Redesigning a nanobody against HypA

The target is the hydrogenase maturation factor HypA from Desulfovibrionaceae: MHEMSIAQSLLTLVEQELQQRPGSRCTVIRVAHGTLANLVPEAFELAVEALTIGGPMQGVRLELRLVPLRIKCRSCGHEFEPEQKRLGPPLYPCPQCDEELGHTLVQGKELYLESLEIETD

The starting binder is a nanobody: DVQLVESGGGLVHPGGSLRLSCAASGRTSSIKVMGWFRQAPGKDREFVAAINRDDGSAYYADSVQGRFTISRDNDKNSVYLQMNSLKPEDTAVYYCAASSVNIISLRPSNYAYWGRGTQVTVSS

In silico complex, binder last:
């Protein structure tokens, strides 16, 4: 499962940090993910919970932040968050110049560990 | 065993551009994320940008967003940092870093492999 593999990788990053800080524990994991990162938040949360049950990270809170899609107009360079209201091919008219095609992705594919909260007992 | 070698640093006037390169050698198939950190004199090493080698997704520190672009060439086991609109605040030693974990981290402690650094100086 895609979310399980990502959750395993995330917990590896946290374990690396804890190994450098003996006697510590992680209480919060903050992850940022884009609309196009192909991540189902609820499945990801369940995967992290499943992988932490019975271990040193049981009870850790996972906090997810959605990174909204933003594109840059190929003609005028204006950056905007596209609005999709109809079925069919996604056309994203630039609000400044009405160009509808060829825009570049500014953000929306991100998947990264944003921060951790670590406490020493 | 992975080695990272940076190049492309130098002296540039404010507003100028530089392109940094980092080439990986050794057991490069294990590398999933490559990126750049920088360290100015008297400061902690800070995240600049990183790219996931598998899907090409990238993340940038706020201070460089819109001015710097990271890219990859997996056939050459290399990543590049195009730095435009350089400011004196960008002056630092820039380090290439690599991780075998397929999620970008902003923390230096999550990167197992590091280059020796290349100096970037932005001065009028």
């Amino acid at each position: 499962m895609h979310e399980m593999s990502i959750a395993q990788s995330l917990l590896t990053l946290v374990e690396q940090e804890l190994q450098q800080r003996p006697g510590s524990r992680c209480t919060v994991i903050r992850v940022a993910h884009g609309t196009l990162a192909n991540l189902v938040p609820e499945a990801f949360e369940l995967a992290v919970e499943a992988l932490t049950i019975g271990g040193p990270m049981q009870g850790v809170r996972l906090e997810l932040r959605l990174v909204p899609l933003r594109i840059k107009c190929r003609s005028c360079g204006h950056e905007f968050e596209p609005e999709q209201k109809r079925l069919g091919p996604p056309l994203y008219p630039c609000p400044q110049c009405d160009e509808e095609l060829g825009h570049t992705l500014v953000q929306g594919k991100e998947l990264y560990l944003e921060s951790l909260e670590i406490e020493t007992d | 065993d992975v080695q990272l070698v940076e190049s492309g640093g130098g002296l540039v006037h404010p507003g100028g551009s530089l392109r940094l390169s980092c080439a990986a050698s050794g057991r490069t198939s294990s590398i999933k994320v490559m990126g750049w950190f920088r360290q100015a004199p008297g400061k902690d090493r800070e995240f600049v940008a990183a790219i996931n080698r598998d899907d090409g997704s990238a993340y940038y520190a706020d201070s460089v967003q819109g001015r710097f672009t990271i890219s990859r060439d997996n056939d050459k086991n290399s990543v590049y940092l195009q730095m435009n609109s350089l400011k004196p605040e960008d002056t630092a030693v820039y380090y290439c870093a690599a991780s075998s974990v397929n999620i970008i981290s902003l923390r230096p402690s999550n990167y197992a492999y590091w280059g020796r650094g290349t100096q970037v100086t932005v001065s009028s």

The site pairs a helix near the target's N-terminus, carrying I6, S9, L10, L13 and E17, with a strand that runs through L111, Y112 and L113. The nanobody's CDR3 loop reaches both, while CDR2 meets the strand at Y112. Residues are numbered sequentially along each chain, without an antibody numbering scheme.

Nothing here has been assayed, so every structure and every effect on binding is a model's prediction. Each design makes one substitution in the incumbent, the best binder so far, and is compared with it.

1. N110R swaps a neutral amide in the binder's CDR3 for a long, positively charged side chain. The original N110 rests against the target's L13 and hydrogen-bonds to both the L13 backbone and Q16. The predicted effect on binding points sharply downward. The model cannot place this variant on the target with confidence, so there are no new contacts to trust. Arginine may be too long and flexible to reproduce the close fit of asparagine against the helix.

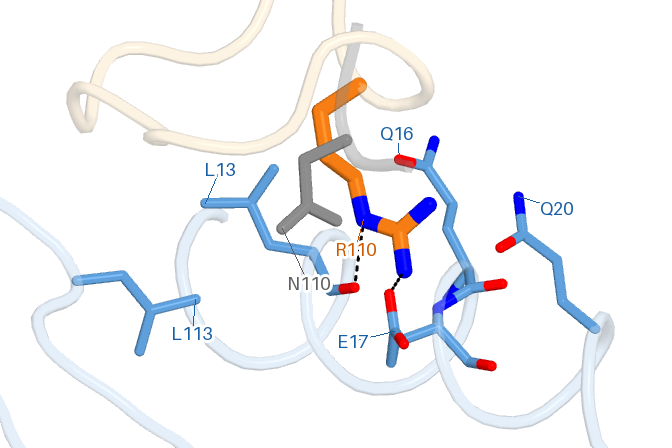
N110R beside target residues L13, Q16, E17, Q20 and L113, with the old side chain in gray, the new one in orange and the target's residues in blue. Each close-up shows one of several predicted models, with close polar atoms joined by dashes; the text counts only contacts that most of the models share.

2. N110V tries a small, branched hydrocarbon in place of the same asparagine, with its links to the target's L13 and Q16. After this substitution, the computed affinity is much lower, and again no reliable complex emerges. Valine cannot form side-chain hydrogen bonds, and it may be too short to compensate by covering more of the helix.

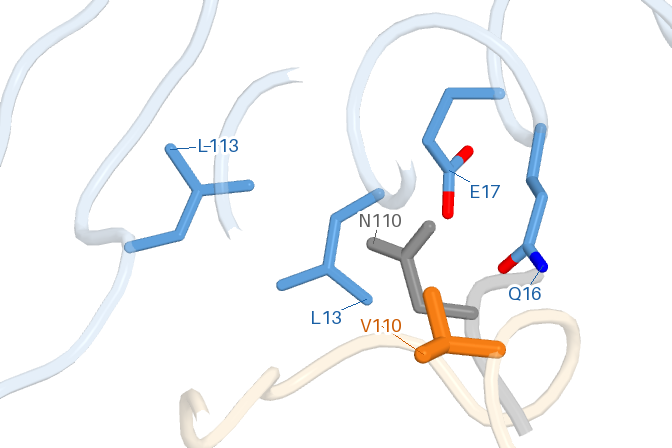
N110V shown with target residues L13, Q16, E17 and L113.

3. N110W puts the largest aromatic side chain where asparagine meets the target's L13 and Q16. In silico, affinity declines steeply relative to the incumbent. The binding arrangement is too uncertain to show why, though the double ring may be awkward to accommodate. The starting design stays in place.

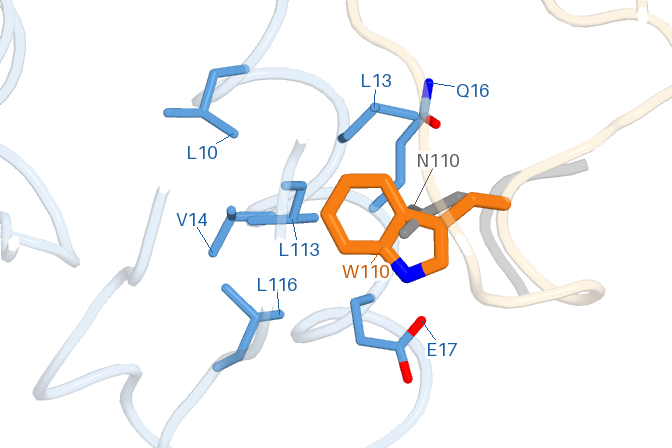
N110W among target residues L10, L13, V14, Q16, E17, L113 and L116.

4. S105I changes a CDR3 serine that only grazes the target's L13 and L113. With isoleucine in the binder, predicted affinity rises. I105 sits against both leucines, plausibly filling a hydrophobic gap between helix and strand that a small polar residue leaves open. The surrounding loop adjusts too. The binder's N102 gains a backbone hydrogen bond to S9, I104 gains one to L111, and I103 reaches V31 while leaving S9 and L13. The binder's V101 also lets go of T12. S105I is carried forward.

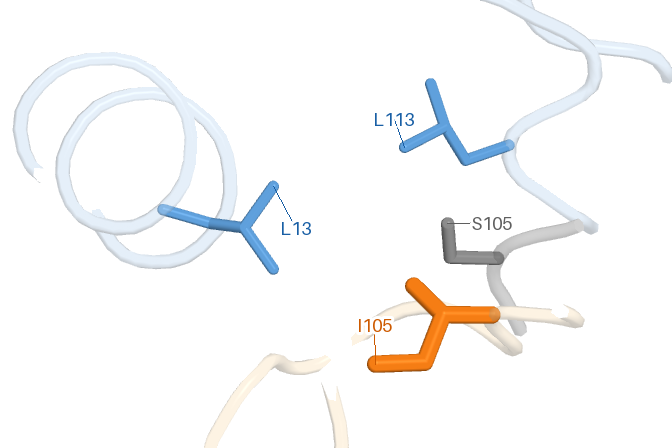
S105I next to target residues L13 and L113.

5. A58T alters a CDR2 alanine that has only a glancing contact with the target's E110. The modelled direction for binding is upward. T58 lightly brushes the target's K109, E110 and L111, and the binder's D55 now leans on H2. Such faint contacts do not fully explain the gain. Threonine favors an extended backbone, so it may help position this part of CDR2. The incumbent now carries S105I and A58T.

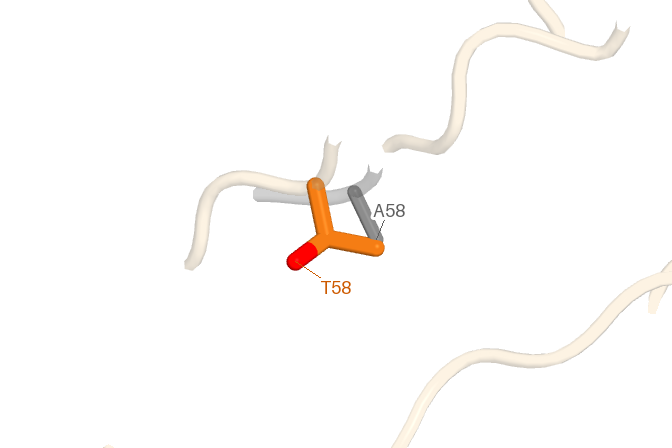
A58T, with no target residue close enough to be drawn.

6. S100Y places a large aromatic residue at a CDR3 position where serine hardly reaches the target's S9. Afterward, the predicted affinity is about the same. Y100 makes a hydrogen bond to the target's Q16, while the binder's framework residue Q65 loses its bond to the backbone of target V106. The two changes may offset each other, or an exposed hydrogen bond may simply be worth little when water can supply the same thing. The substitution is not kept.

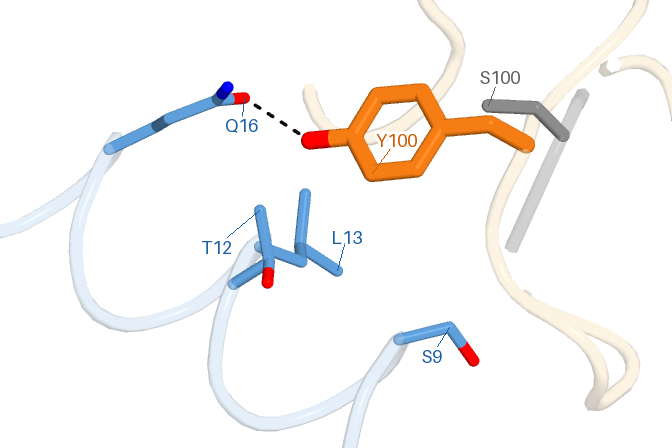
S100Y with target residues S9, T12, L13 and Q16.

7. N110F returns to the binder's N110, which in the current incumbent lies against the target's L13 and hydrogen-bonds to E17. The variant's computed affinity is on par with the incumbent's. F110 gives up the hydrogen bond and spreads over L13, E17 and L116, and that extra surface may repay the loss. So this position does not strictly require a polar or small residue. Phenylalanine may fit where arginine, valine and tryptophan do not, but those were tried before S105I and A58T, and the background could matter as much as the side chain. Asparagine stays.

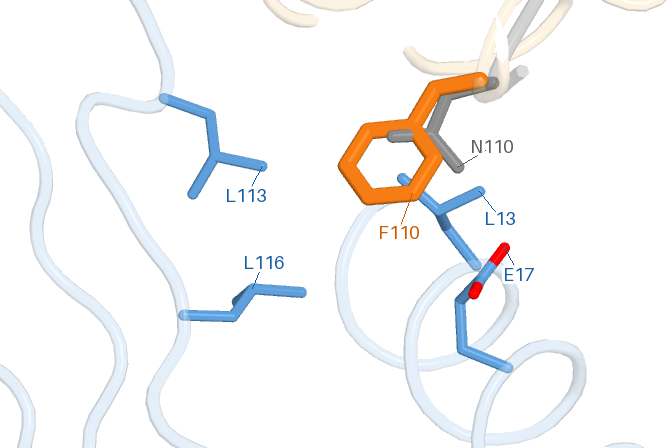
N110F alongside target residues L13, E17, L113 and L116.

8. Y59D replaces the CDR2 tyrosine that lies against the target's Y112 with a short acid. When aspartate goes in, predicted affinity falls a long way, and the model no longer settles on a dependable complex. The likely cost is the loss of contact between the aromatic rings. A negative charge near the target's E110 could add to the penalty.

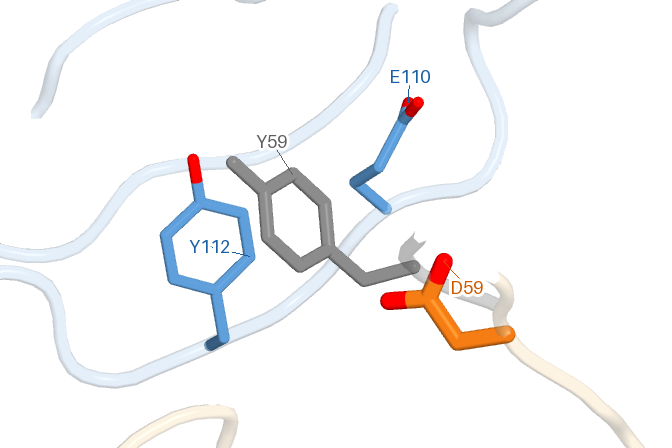
Y59D near target residues E110 and Y112.

9. S100T adds a methyl group to the binder serine that skims the target's S9. Modelled binding shows no real movement in either direction. T100 is just as marginal a neighbor of S9, which suggests that the added methyl finds nothing useful to cover. The incumbent is unchanged.

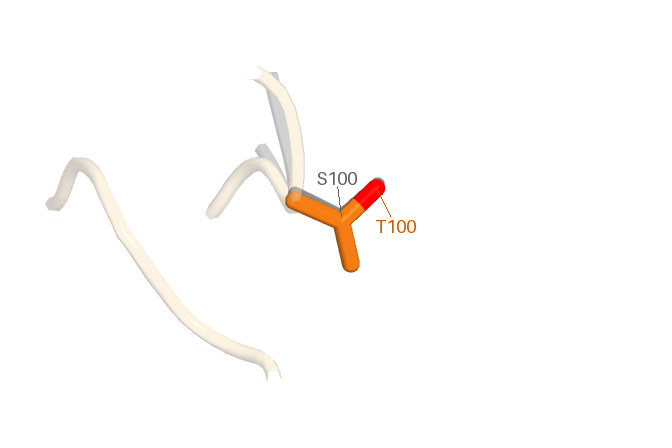
S100T, with no target residue within drawing range.

10. S57E lengthens and charges a CDR2 serine that sits in faint contact with the target's K109, E110 and L111. After the change, the expected affinity is much lower. E57 lies against K109, but no salt bridge appears. Elsewhere, the binder's Y59 gains a hydrogen bond to Y112 and I105 regains contact with L13. Against that, D55 leaves the target's H2, Q65 loses its hydrogen bond to V106, and N102 loses its backbone bond to S9. Glutamate may be too long for this spot, shifting the whole binder, and its charge may clash with the target's E110.

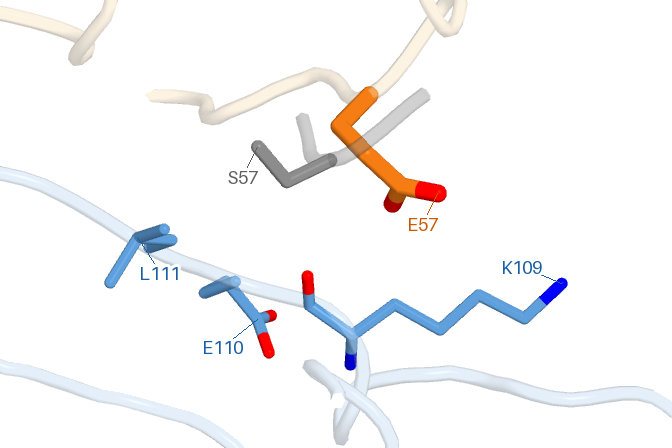
S57E beside target residues K109, E110 and L111.

11. S100E brings the same acid to CDR3, replacing the serine at the fringe of the target's S9. In silico, this variant's affinity is level with the incumbent's. E100 still scarcely meets S9. With aromatic, small and acidic replacements all making little difference, position 100 probably has solvent around it and bears little of the load. Serine is retained.

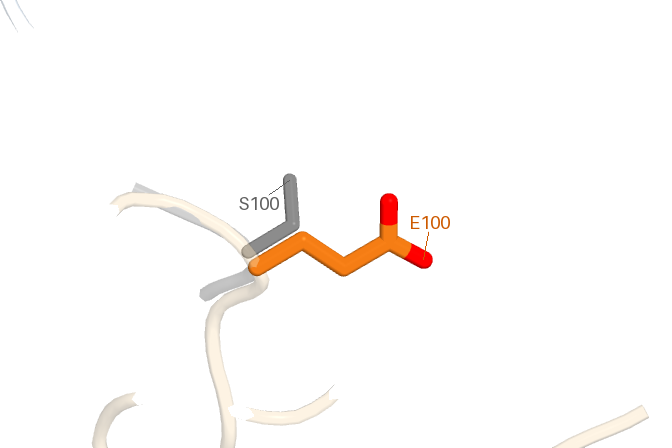
S100E, with no target residue near enough to appear.

12. S57T gives an extra methyl group to the binder's S57, the light neighbor of the target's K109, E110 and L111. With threonine there, predicted affinity goes up. T57 nestles against the target's A37, E110 and L111, turning a loose approach into real packing. It seems to fill a small hollow without the length or charge of glutamate. S57T joins S105I and A58T in the incumbent.

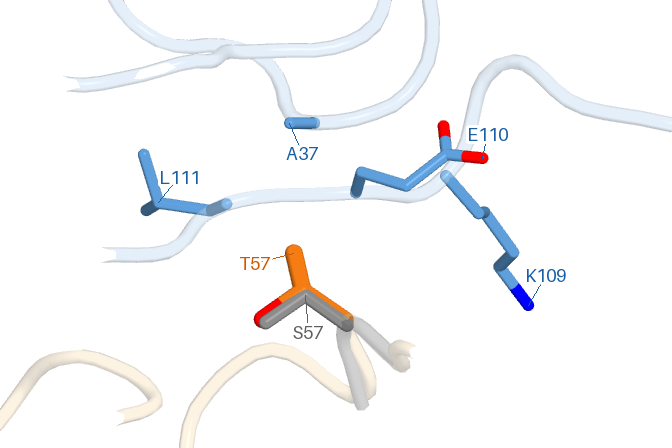
S57T with target residues A37, K109, E110 and L111.

13. I103T makes a CDR3 residue smaller and more polar. The isoleucine it replaces is tucked among the target's I6, V31, L111 and Y112. The computed effect on binding is strongly downward, and the variant has no trustworthy position on the target. Threonine keeps the branched shape but would probably underfill this greasy pocket and bury a hydroxyl group without a good partner. I103 stays.

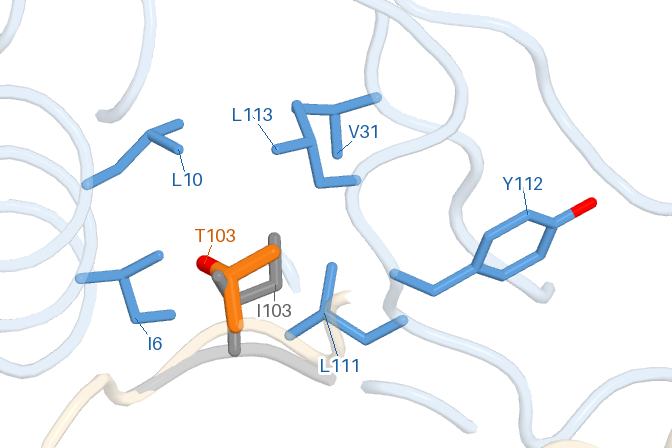
I103T laid onto the earlier design's pose, among target residues I6, L10, V31, L111, Y112 and L113.

14. N102T changes the adjacent binder residue, an asparagine that hydrogen-bonds to the target's S5, touches I6 and makes a backbone hydrogen bond to S9. After the substitution, predicted affinity is far lower, and how the two proteins meet becomes uncertain. Threonine is also polar, but it may lack the reach to engage S5. Branching next to the backbone could also disturb the local shape of the loop. N102 is kept.

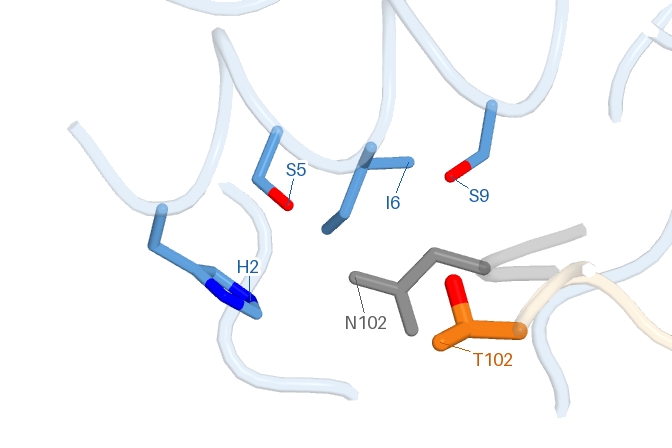
N102T next to target residues H2, S5, I6 and S9.

15. T57F puts an aromatic ring where the binder's threonine fits against the target's A37, E110 and L111. The variant's modelled affinity drops well below the incumbent's, with no convincing docked structure. Taken with the serine, threonine and glutamate results, this suggests a shallow hollow that has room for an extra methyl group and little more. T57 remains.

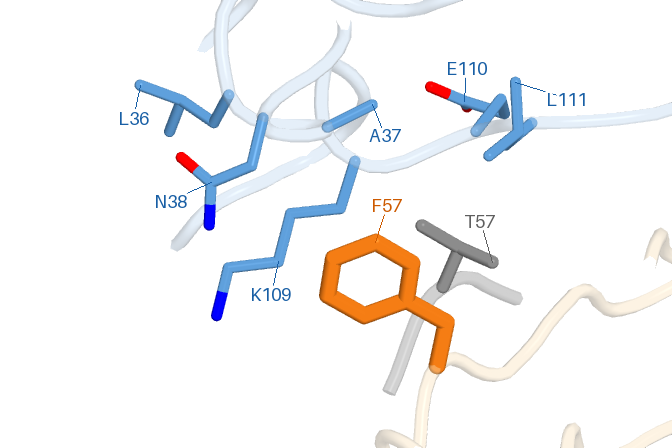
T57F surrounded by target residues L36, A37, N38, K109, E110 and L111.

16. I104V trims one carbon from a CDR3 isoleucine whose side chain rests on the target's Y112 and whose backbone hydrogen-bonds to the backbones of L111 and L113. When valine takes its place, predicted affinity falls sharply, and the model cannot fix the binder's position. Valine can make the same backbone bonds, so the contacts do not readily explain so large a loss. The missing carbon may help seat the loop against Y112. The incumbent stands.

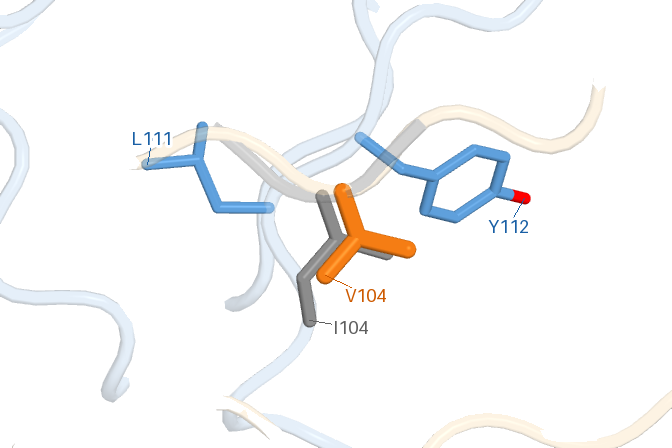
I104V beside target residues L111 and Y112.

The best binder overall is design 12, which combines S57T, A58T and S105I. It is predicted to bind far better than the starting nanobody, and its interface is modelled with confidence.

Its sequence is: DVQLVESGGGLVHPGGSLRLSCAASGRTSSIKVMGWFRQAPGKDREFVAAINRDDGTTYYADSVQGRFTISRDNDKNSVYLQMNSLKPEDTAVYYCAASSVNIIILRPSNYAYWGRGTQVTVSS

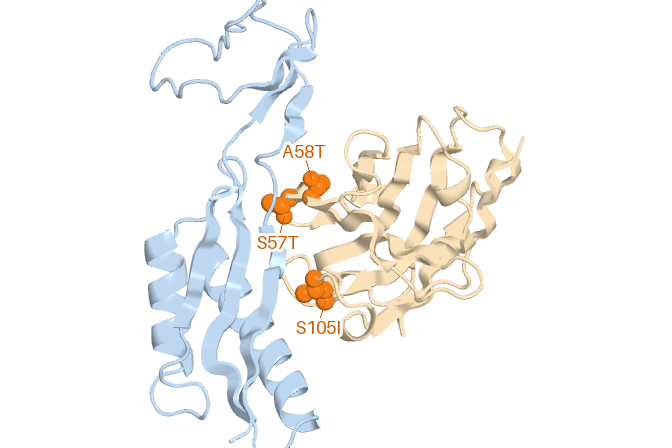
The whole final complex, with the target in pale blue, the binder in pale orange and the side chains that differ from the start as orange spheres.

What the predictions favor against HypA is a hydrophobic CDR3 that pairs with the target's strand and fills the space between it and the helix. The binder's I103 occupies the pocket formed by I6, V31, L111 and Y112, I104 supplies the backbone pairing, and I105 covers L113. Isoleucine is the preferred residue among those tried at each of these positions. The binder's V101 and L106 add contact around this core, and R107 forms a salt bridge with E17 despite the nearby positive charge of R21, though none of these was varied. Along the helix, the models favor asparagine at binder position 102, accept asparagine or phenylalanine at 110 in the improved background, and are indifferent to the changes tried at 100.

In CDR2, they favor a compact threonine at 57 and another at 58, whose backbone bonds to the target's K109 in the final complex, along with the aromatic Y59 against E110 and Y112. The changes they disfavor are shrinking I103 or I104, threonine at 102, acids at 57 or 59, a bulky ring at 57 and, at least in the starting background, arginine, valine or tryptophan at 110. Where a small side chain only grazes this target, a modestly larger, uncharged one is the most promising thing to try, provided there is a surface within its reach.